A binder for this carrier domain-containing protein, from an unclassified Pseudomonas, faces a mixed chemical problem. The site is largely helical, with greasy side chains lying beside acidic ones, and any polar group that gives up water there needs a new partner. Our binder is a nanobody, and both chains are numbered sequentially, without an antibody numbering scheme. All structures and binding outcomes here are computed, and none has been tested experimentally.

Target: MEAKVVGLIEEAMEADEGTLTVDQALDWDSIALVTFMAMADEHLNKTLSASRLNKCVTVRDVITLVSE

Starting nanobody: QVQLQESGGGLVQPGGSLRLSCAASGSISSISAMGWYRQDPGKGRELVALILSRGATDYAGSVKGRFTISRDNAKNTVYLEMSSLKPEDTAVYYCNALKLLPNYKRELFWGQGTQVTVSS

The predicted pose of the binder on its target:
């Protein structure tokens, strides 16, 4: 689950596979954020909130949010 | 290969209402999300409202309770109903469509933009 979520974050940010770490700060724009929301809806069956995602600072914060 | 046509912008007084439309055509069967963004001069585009393929919606905090996004699947059209408009809502509004590809890649499609001006 965590590896899948990290992979989706990498794809949404257009980062190379395996380059993000869980303690890494997120530096994503609105497009990356929306891309991840769409991926979570389709691949994880999770409806995420943009406002909550905008409060995430690290990759780990996103993993925690998806796991709620 | 997705074409987006916005309409419905214009000049309106504070407190007024507008309905924006975004008609999609082309290879539209695999669109994963559609949304509205707006742009102030010299800034990047800000997400205003989003509708996902499964129907979930989300909004920027500054427009919650005032704007509503909806979709008419028969017409392949997404609407933004804007009410209680404020001068701060003045911007060019862009429709966006996002397709997710099987290899975890994405494609983005943008309309030409429609001006919304809120001024007395």
């Amino acid at each position: 689950m965590e590896a899948k979520v990290v992979g989706l974050i990498e794809e949404a940010m257009e980062a190379d596979e395996g380059t993000l770490t869980v303690d890494q700060a997120l530096d994503w724009d609105s497009i990356a954020l929306v891309t991840f929301m769409a991926m979570a809806d389709e691949h994880l069956n999770k409806t995420l909130s943009a406002s909550r995602l905008n409060k995430c600072v690290t990759v780990r914060d996103v993993i925690t949010l998806v796991s709620e | 290969q997705v074409q987006l046509q916005e309409s419905g912008g214009g000049l309106v007084q504070p407190g007024g209402s507008l309905r924006l439309s975004c008609a999609a055509s082309g290879s539209i069967s695999s669109i994963s999300a559609m949304g509205w963004y707006r742009q102030d001069p010299g800034k990047g585009r800000e997400l205003v409202a989003l509708i996902l393929s499964r129907g979930a919606t989300d909004y920027a905090g500054s427009v919650k309770g005032r704007f509503t996004i909806s979709r008419d699947n028969a017409k392949n059209t997404v609407y933004l109903e804007m009410s209680s408009l404020k001068p701060e809502d003045t911007a060019v509004y862009y429709c966006n469509a996002l397709k997710l590809l099987p290899n975890y890649k994405r494609e983005l499609f943008w309309g030409q933009g429609t001006q919304v001006t809120v001024s007395s």

Each variant is built on and compared with the reference, the best design so far.

We begin with L108I, in CDR3, where the leucine rests against target I31. Claim: this variant is a better predicted binder than the reference. Agree or disagree?

Result: Disagree; it is predicted to be about equal, and the reference stays. Isoleucine keeps the contact, so either branching pattern seems to serve.

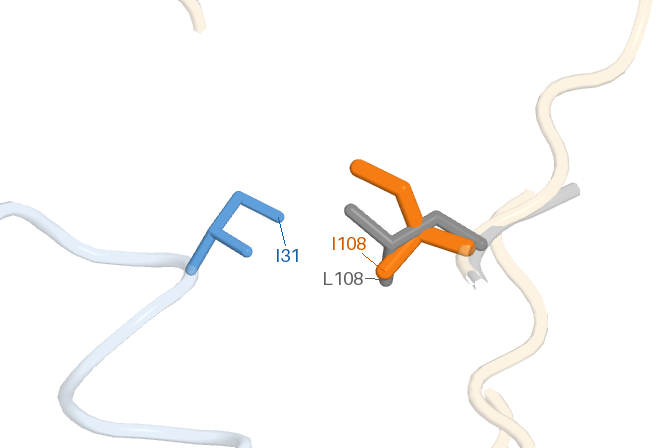
L108I beside target I31, with the old side chain gray, the new one orange and target residues blue. Throughout, dashed lines are the polar contacts of just the one model drawn; the text follows the consensus of the predictions, so the two can differ.

In CDR2, binder R54 lies against target D41 and hydrogen-bonds to its backbone and to target N45. Is the binder improved by R54K?

Result: It appears not; predicted binding hardly changes, and arginine stays. Lysine, another long, positive hydrogen-bond donor, reproduces these contacts.

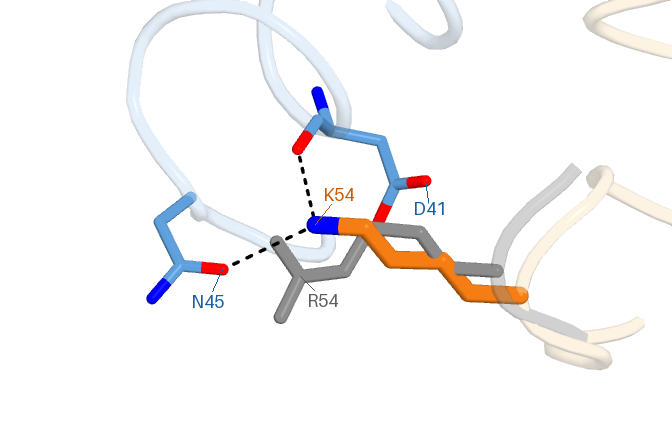
R54K with target D41 and N45.

Next door, binder S53 only grazes target D41 and E42. True or false: S53G would cost the binder some predicted binding.

Result: False; it gains in the model and becomes the reference. The backbones of binder G53 and R54 now hydrogen-bond to target D41, and R54 also bonds to the target N45 backbone. Glycine's flexibility probably lets the loop settle closer.

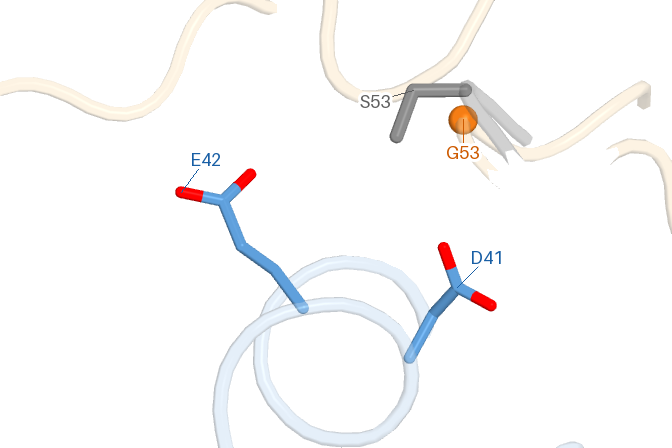
S53G with target D41 and E42.

Binder D58, in CDR2, touches target M37 and hydrogen-bonds to the backbone of target A50. May I ask whether D58S reduces the binder's hold?

Result: Yes, the predicted hold is reduced, so aspartate stays. Serine keeps the hydrogen bond but misses M37, suggesting that the bond alone is not enough.

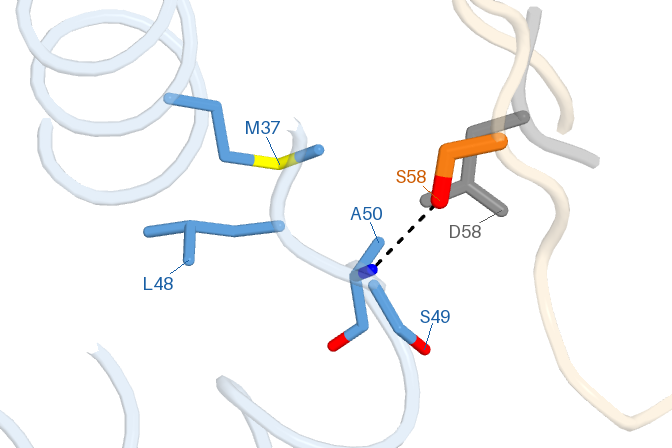
D58S with target M37, L48, S49 and A50.

In CDR1, binder S32 hydrogen-bonds to target E42. Claim: the S32Y variant is a better predicted binder than the reference. Agree or disagree?

Result: Disagree; it is predicted to bind far worse and is dropped. Tyrosine contacts target A38, D41 and E42 and bonds to D41, but the E42 bond disappears, as do those from binder G53 to D41 and from R54 to the target N45 backbone. The ring probably displaces CDR2.

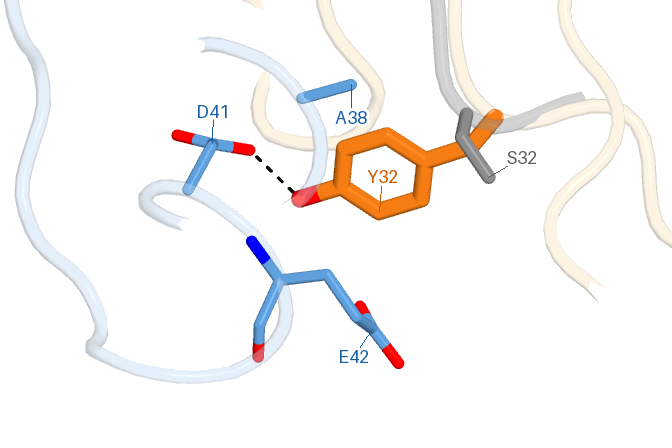
S32Y with target A38, D41 and E42.

Binder L52, in CDR2, leans on target D41, while L98, in CDR3, covers target V34 and T35. Is the binder improved by L52M with L98P?

Result: It appears not; predicted binding worsens greatly, and both leucines stay. Methionine adds target M37, but proline loses V34, binder L100 leaves target A38 and M39, and binder S32 loses its bond. Proline may distort CDR3, though the pairing prevents us from assigning blame.

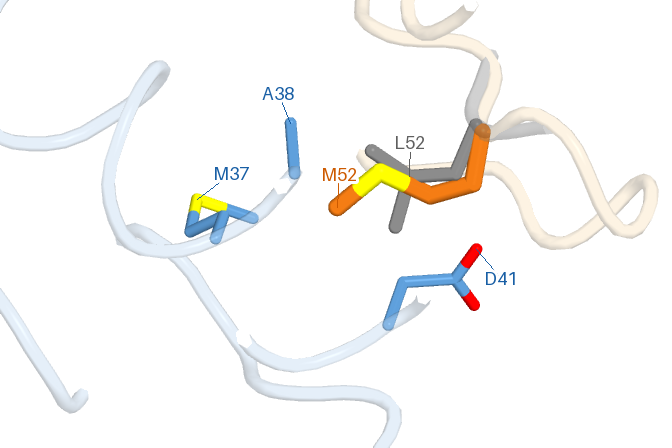
L52M with target M37, A38 and D41.

The binder's own I31, in CDR1, has no steady contact with the target. True or false: I31M would cost some predicted binding.

Result: False; the model shows a gain, and this becomes the reference. Methionine makes no steady contact either. Elsewhere, binder R106 gains a bond to the target A12 backbone and binder L98 loses target V34, but these shifts do not clearly explain the gain.

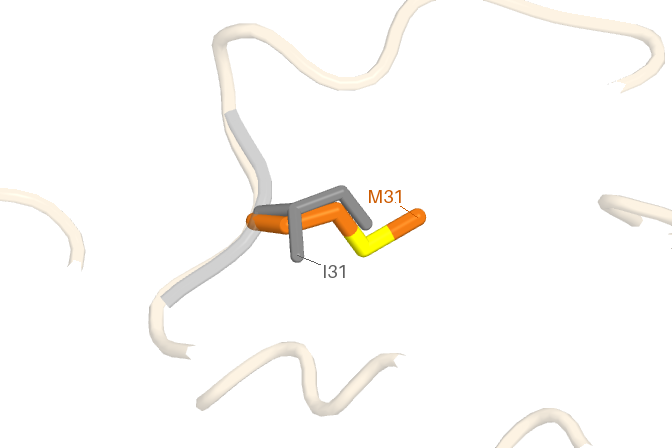
Binder substitution I31M, with no target residue near enough to draw.

Now pair D58H with L100F. Binder D58 meets target M37 and the A50 backbone, and L100, in CDR3, spans target A38, M39 and E42. Would you say the pair loosens the hold?

Result: Yes, the modelled hold is reduced, and neither is kept. Histidine retains M37 but loses the A50 bond, while phenylalanine trades E42 for target T35. Either change could be responsible.

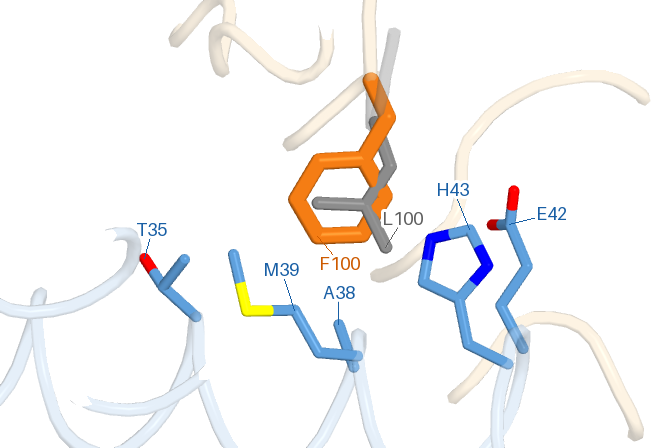
L100F with target T35, A38, M39, E42 and H43.

In CDR3, binder K105 forms a salt bridge with target E11. Binder R106 forms one with target E14 and bonds to T35 and the A12 backbone. Claim: K105R with R106K makes a better predicted binder. Agree or disagree?

Result: Disagree; it is computed to be about equal, and the reference stands. R105 has no steady contact, while K106 keeps the E14 bridge and T35 bond. The E11 bridge therefore looks dispensable.

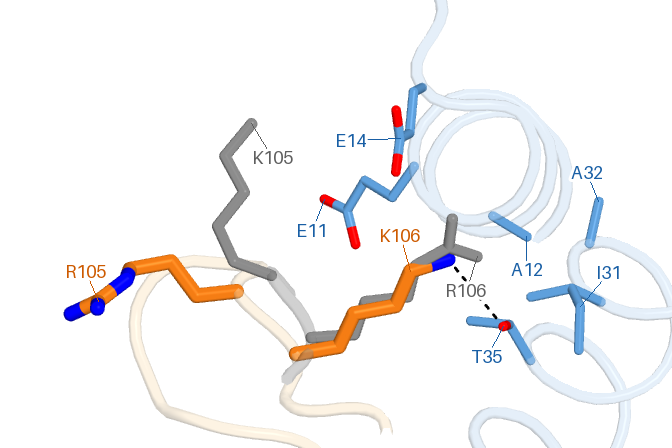
K105R and R106K with target E11, A12, E14, I31, A32 and T35.

Binder L52 now touches target M37 and D41, and L100 still spans target A38, M39 and E42. Is the binder improved by L52N with L100M?

Result: It appears not; predicted binding worsens, so the leucines remain. Asparagine makes no steady contact, methionine misses E42, and binder S32, G53 and R54 each lose a hydrogen bond. Losing a greasy support at 52 may loosen CDR2, but neither substitution is tested alone.

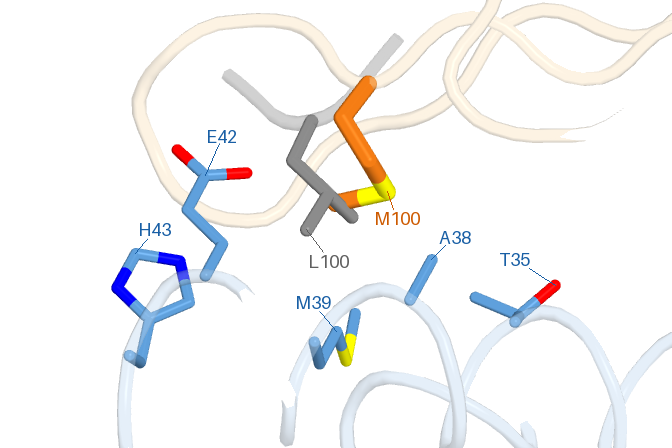
L100M with target T35, A38, M39, E42 and H43.

Binder T57, in CDR2, has no lasting target contact. True or false: T57L would cost some predicted binding.

Result: False; binding is retained in the model, without a gain, so threonine stays. Leucine also finds no partner, which probably explains the indifference.

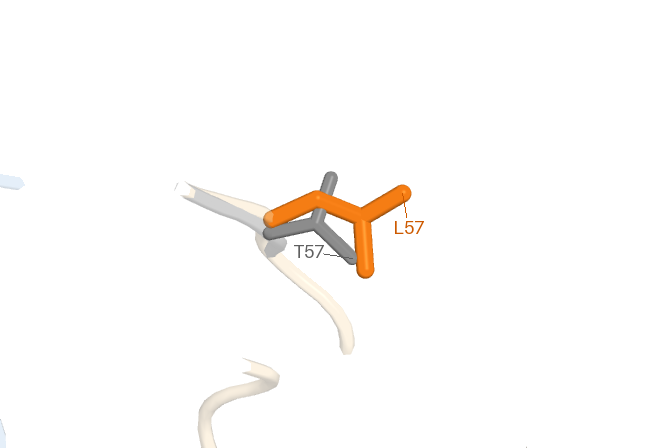
T57L, with no target residue within drawing range.

Return to binder R54, which lies against target D41 and N45 and hydrogen-bonds to both. If I may ask, does R54L reduce the hold?

Result: Yes, the predicted hold weakens, and arginine stays. Leucine merely brushes D41, and binder G53 loses its bond too. Since lysine was tolerated, this position seems to need a long side chain with a polar, positive tip.

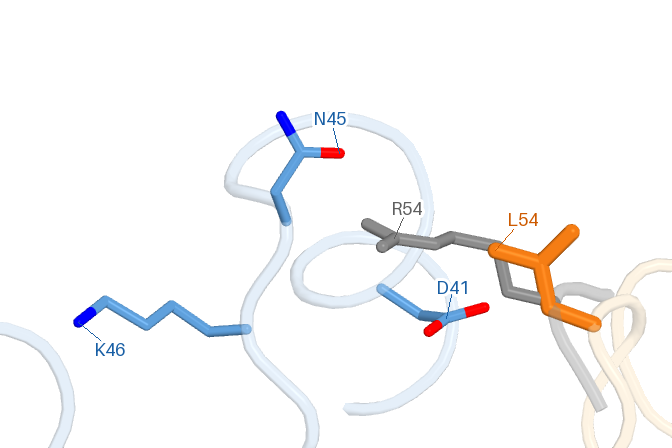
R54L with target D41, N45 and K46.

Binder A33, in CDR1, skims target V34 and A38, while D58 meets target M37 and the A50 backbone. Claim: A33P with D58E makes a better predicted binder. Agree or disagree?

Result: Disagree; it is predicted to bind far worse and is discarded. Proline contacts V34, and glutamate keeps the A50 bond but shifts from M37 to target S49 and A50. Binder S32, L47 and L52 each lose a contact. Either a constrained CDR1 or the longer acid could disturb the fit.

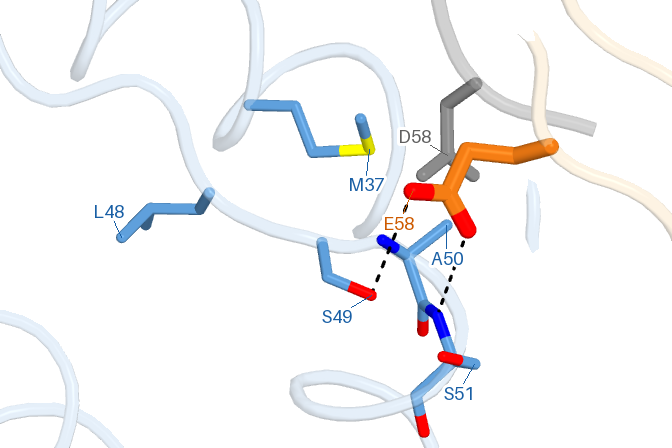
D58E with target M37, L48, S49, A50 and S51.

Binder M34, in CDR1, makes no steady target contact, and Y104, in CDR3, touches target L8, E11 and H43. Is the binder improved by M34L with Y104K?

Result: It appears so; predicted binding improves, giving a new reference. L34 stays out of contact, while K104 touches E11 and forms a salt bridge with target E17, although binder K105 loses its E11 bridge and R106 its bond to target A12. A positive charge plausibly suits this acidic patch, but M34L may contribute.

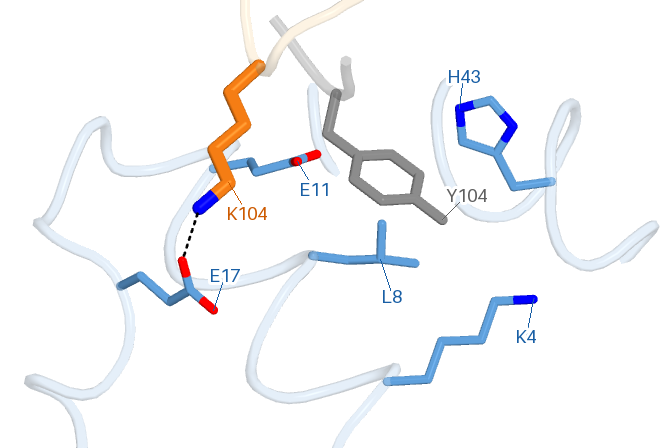
Y104K with target K4, L8, E11, E17 and H43.

Binder R54 bonds to target D41 and N45, and L98 covers target V34 and T35. True or false: R54V with L98Y would cost some predicted binding.

Result: True, much is lost in the model, and the pair is dropped. Valine touches D41 without hydrogen bonds, tyrosine trades T35 for target I31, and binder L100 loses target E42. The missing bonds echo R54L, though tyrosine's bulk may add to the damage.

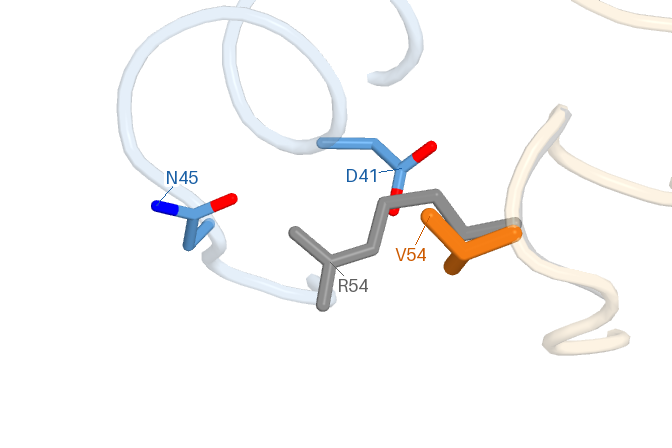
R54V with target D41 and N45.

Binder L100 sits across target A38, M39 and E42. Do you suppose L100Y reduces the hold?

Result: Yes, the predicted hold falls sharply, and leucine stays. Tyrosine keeps those contacts and adds hydrogen bonds to target E42 and H43, yet binder S32 loses its E42 bond and K104 its bridge to target E17. The larger side chain probably gains its bonds at its neighbors' expense.

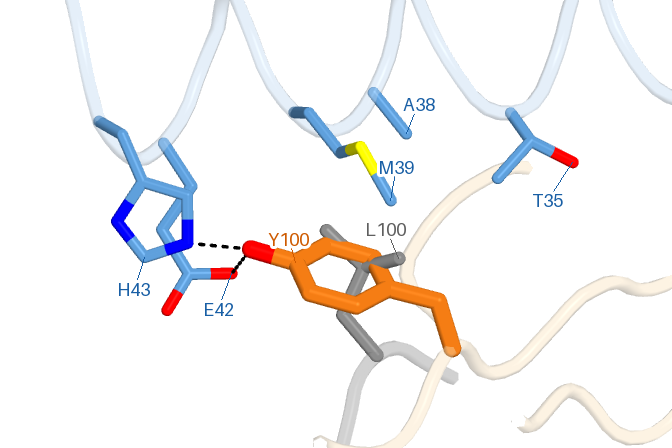
L100Y with target T35, A38, M39, E42 and H43.

The best design overall carries I31M, M34L, S53G and Y104K. It is predicted to bind far better than the start, and its interface is modelled with confidence.

Final nanobody: QVQLQESGGGLVQPGGSLRLSCAASGSISSMSALGWYRQDPGKGRELVALILGRGATDYAGSVKGRFTISRDNAKNTVYLEMSSLKPEDTAVYYCNALKLLPNKKRELFWGQGTQVTVSS

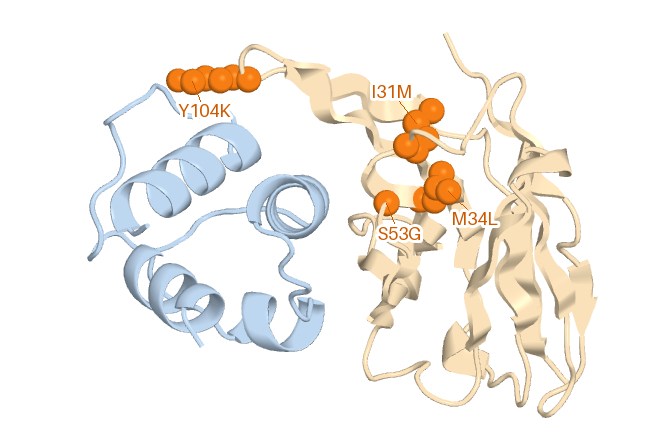
The final complex, with the target pale blue, the binder pale orange and side chains that differ from the start as orange spheres.

What does this target want? The predictions favor nonpolar cover for its helical face: binder Y37, L108 and W110 on target I31, and binder leucines 47, 50, 52, 98 and 100 along the stretch from target V34 to E42. Around that core, they favor a small hydrogen-bonding residue at binder 32 for target E42, glycine at 53, arginine or lysine at 54 for target D41 and N45, and aspartate at 58 for target M37 and A50. Positive side chains at binder 104 and 106 suit target E17 and E14. Methionine at binder 31 is also favored, for reasons the contacts leave unclear.

The predictions argue against tyrosine at binder 32 or 100, a greasy residue at 54 and serine at 58. Prolines at 33 and 98 are suspect, though each is seen only in a pair. Above all, the models disfavor new contacts that come at the cost of the hydrogen bonds around target D41 and E42.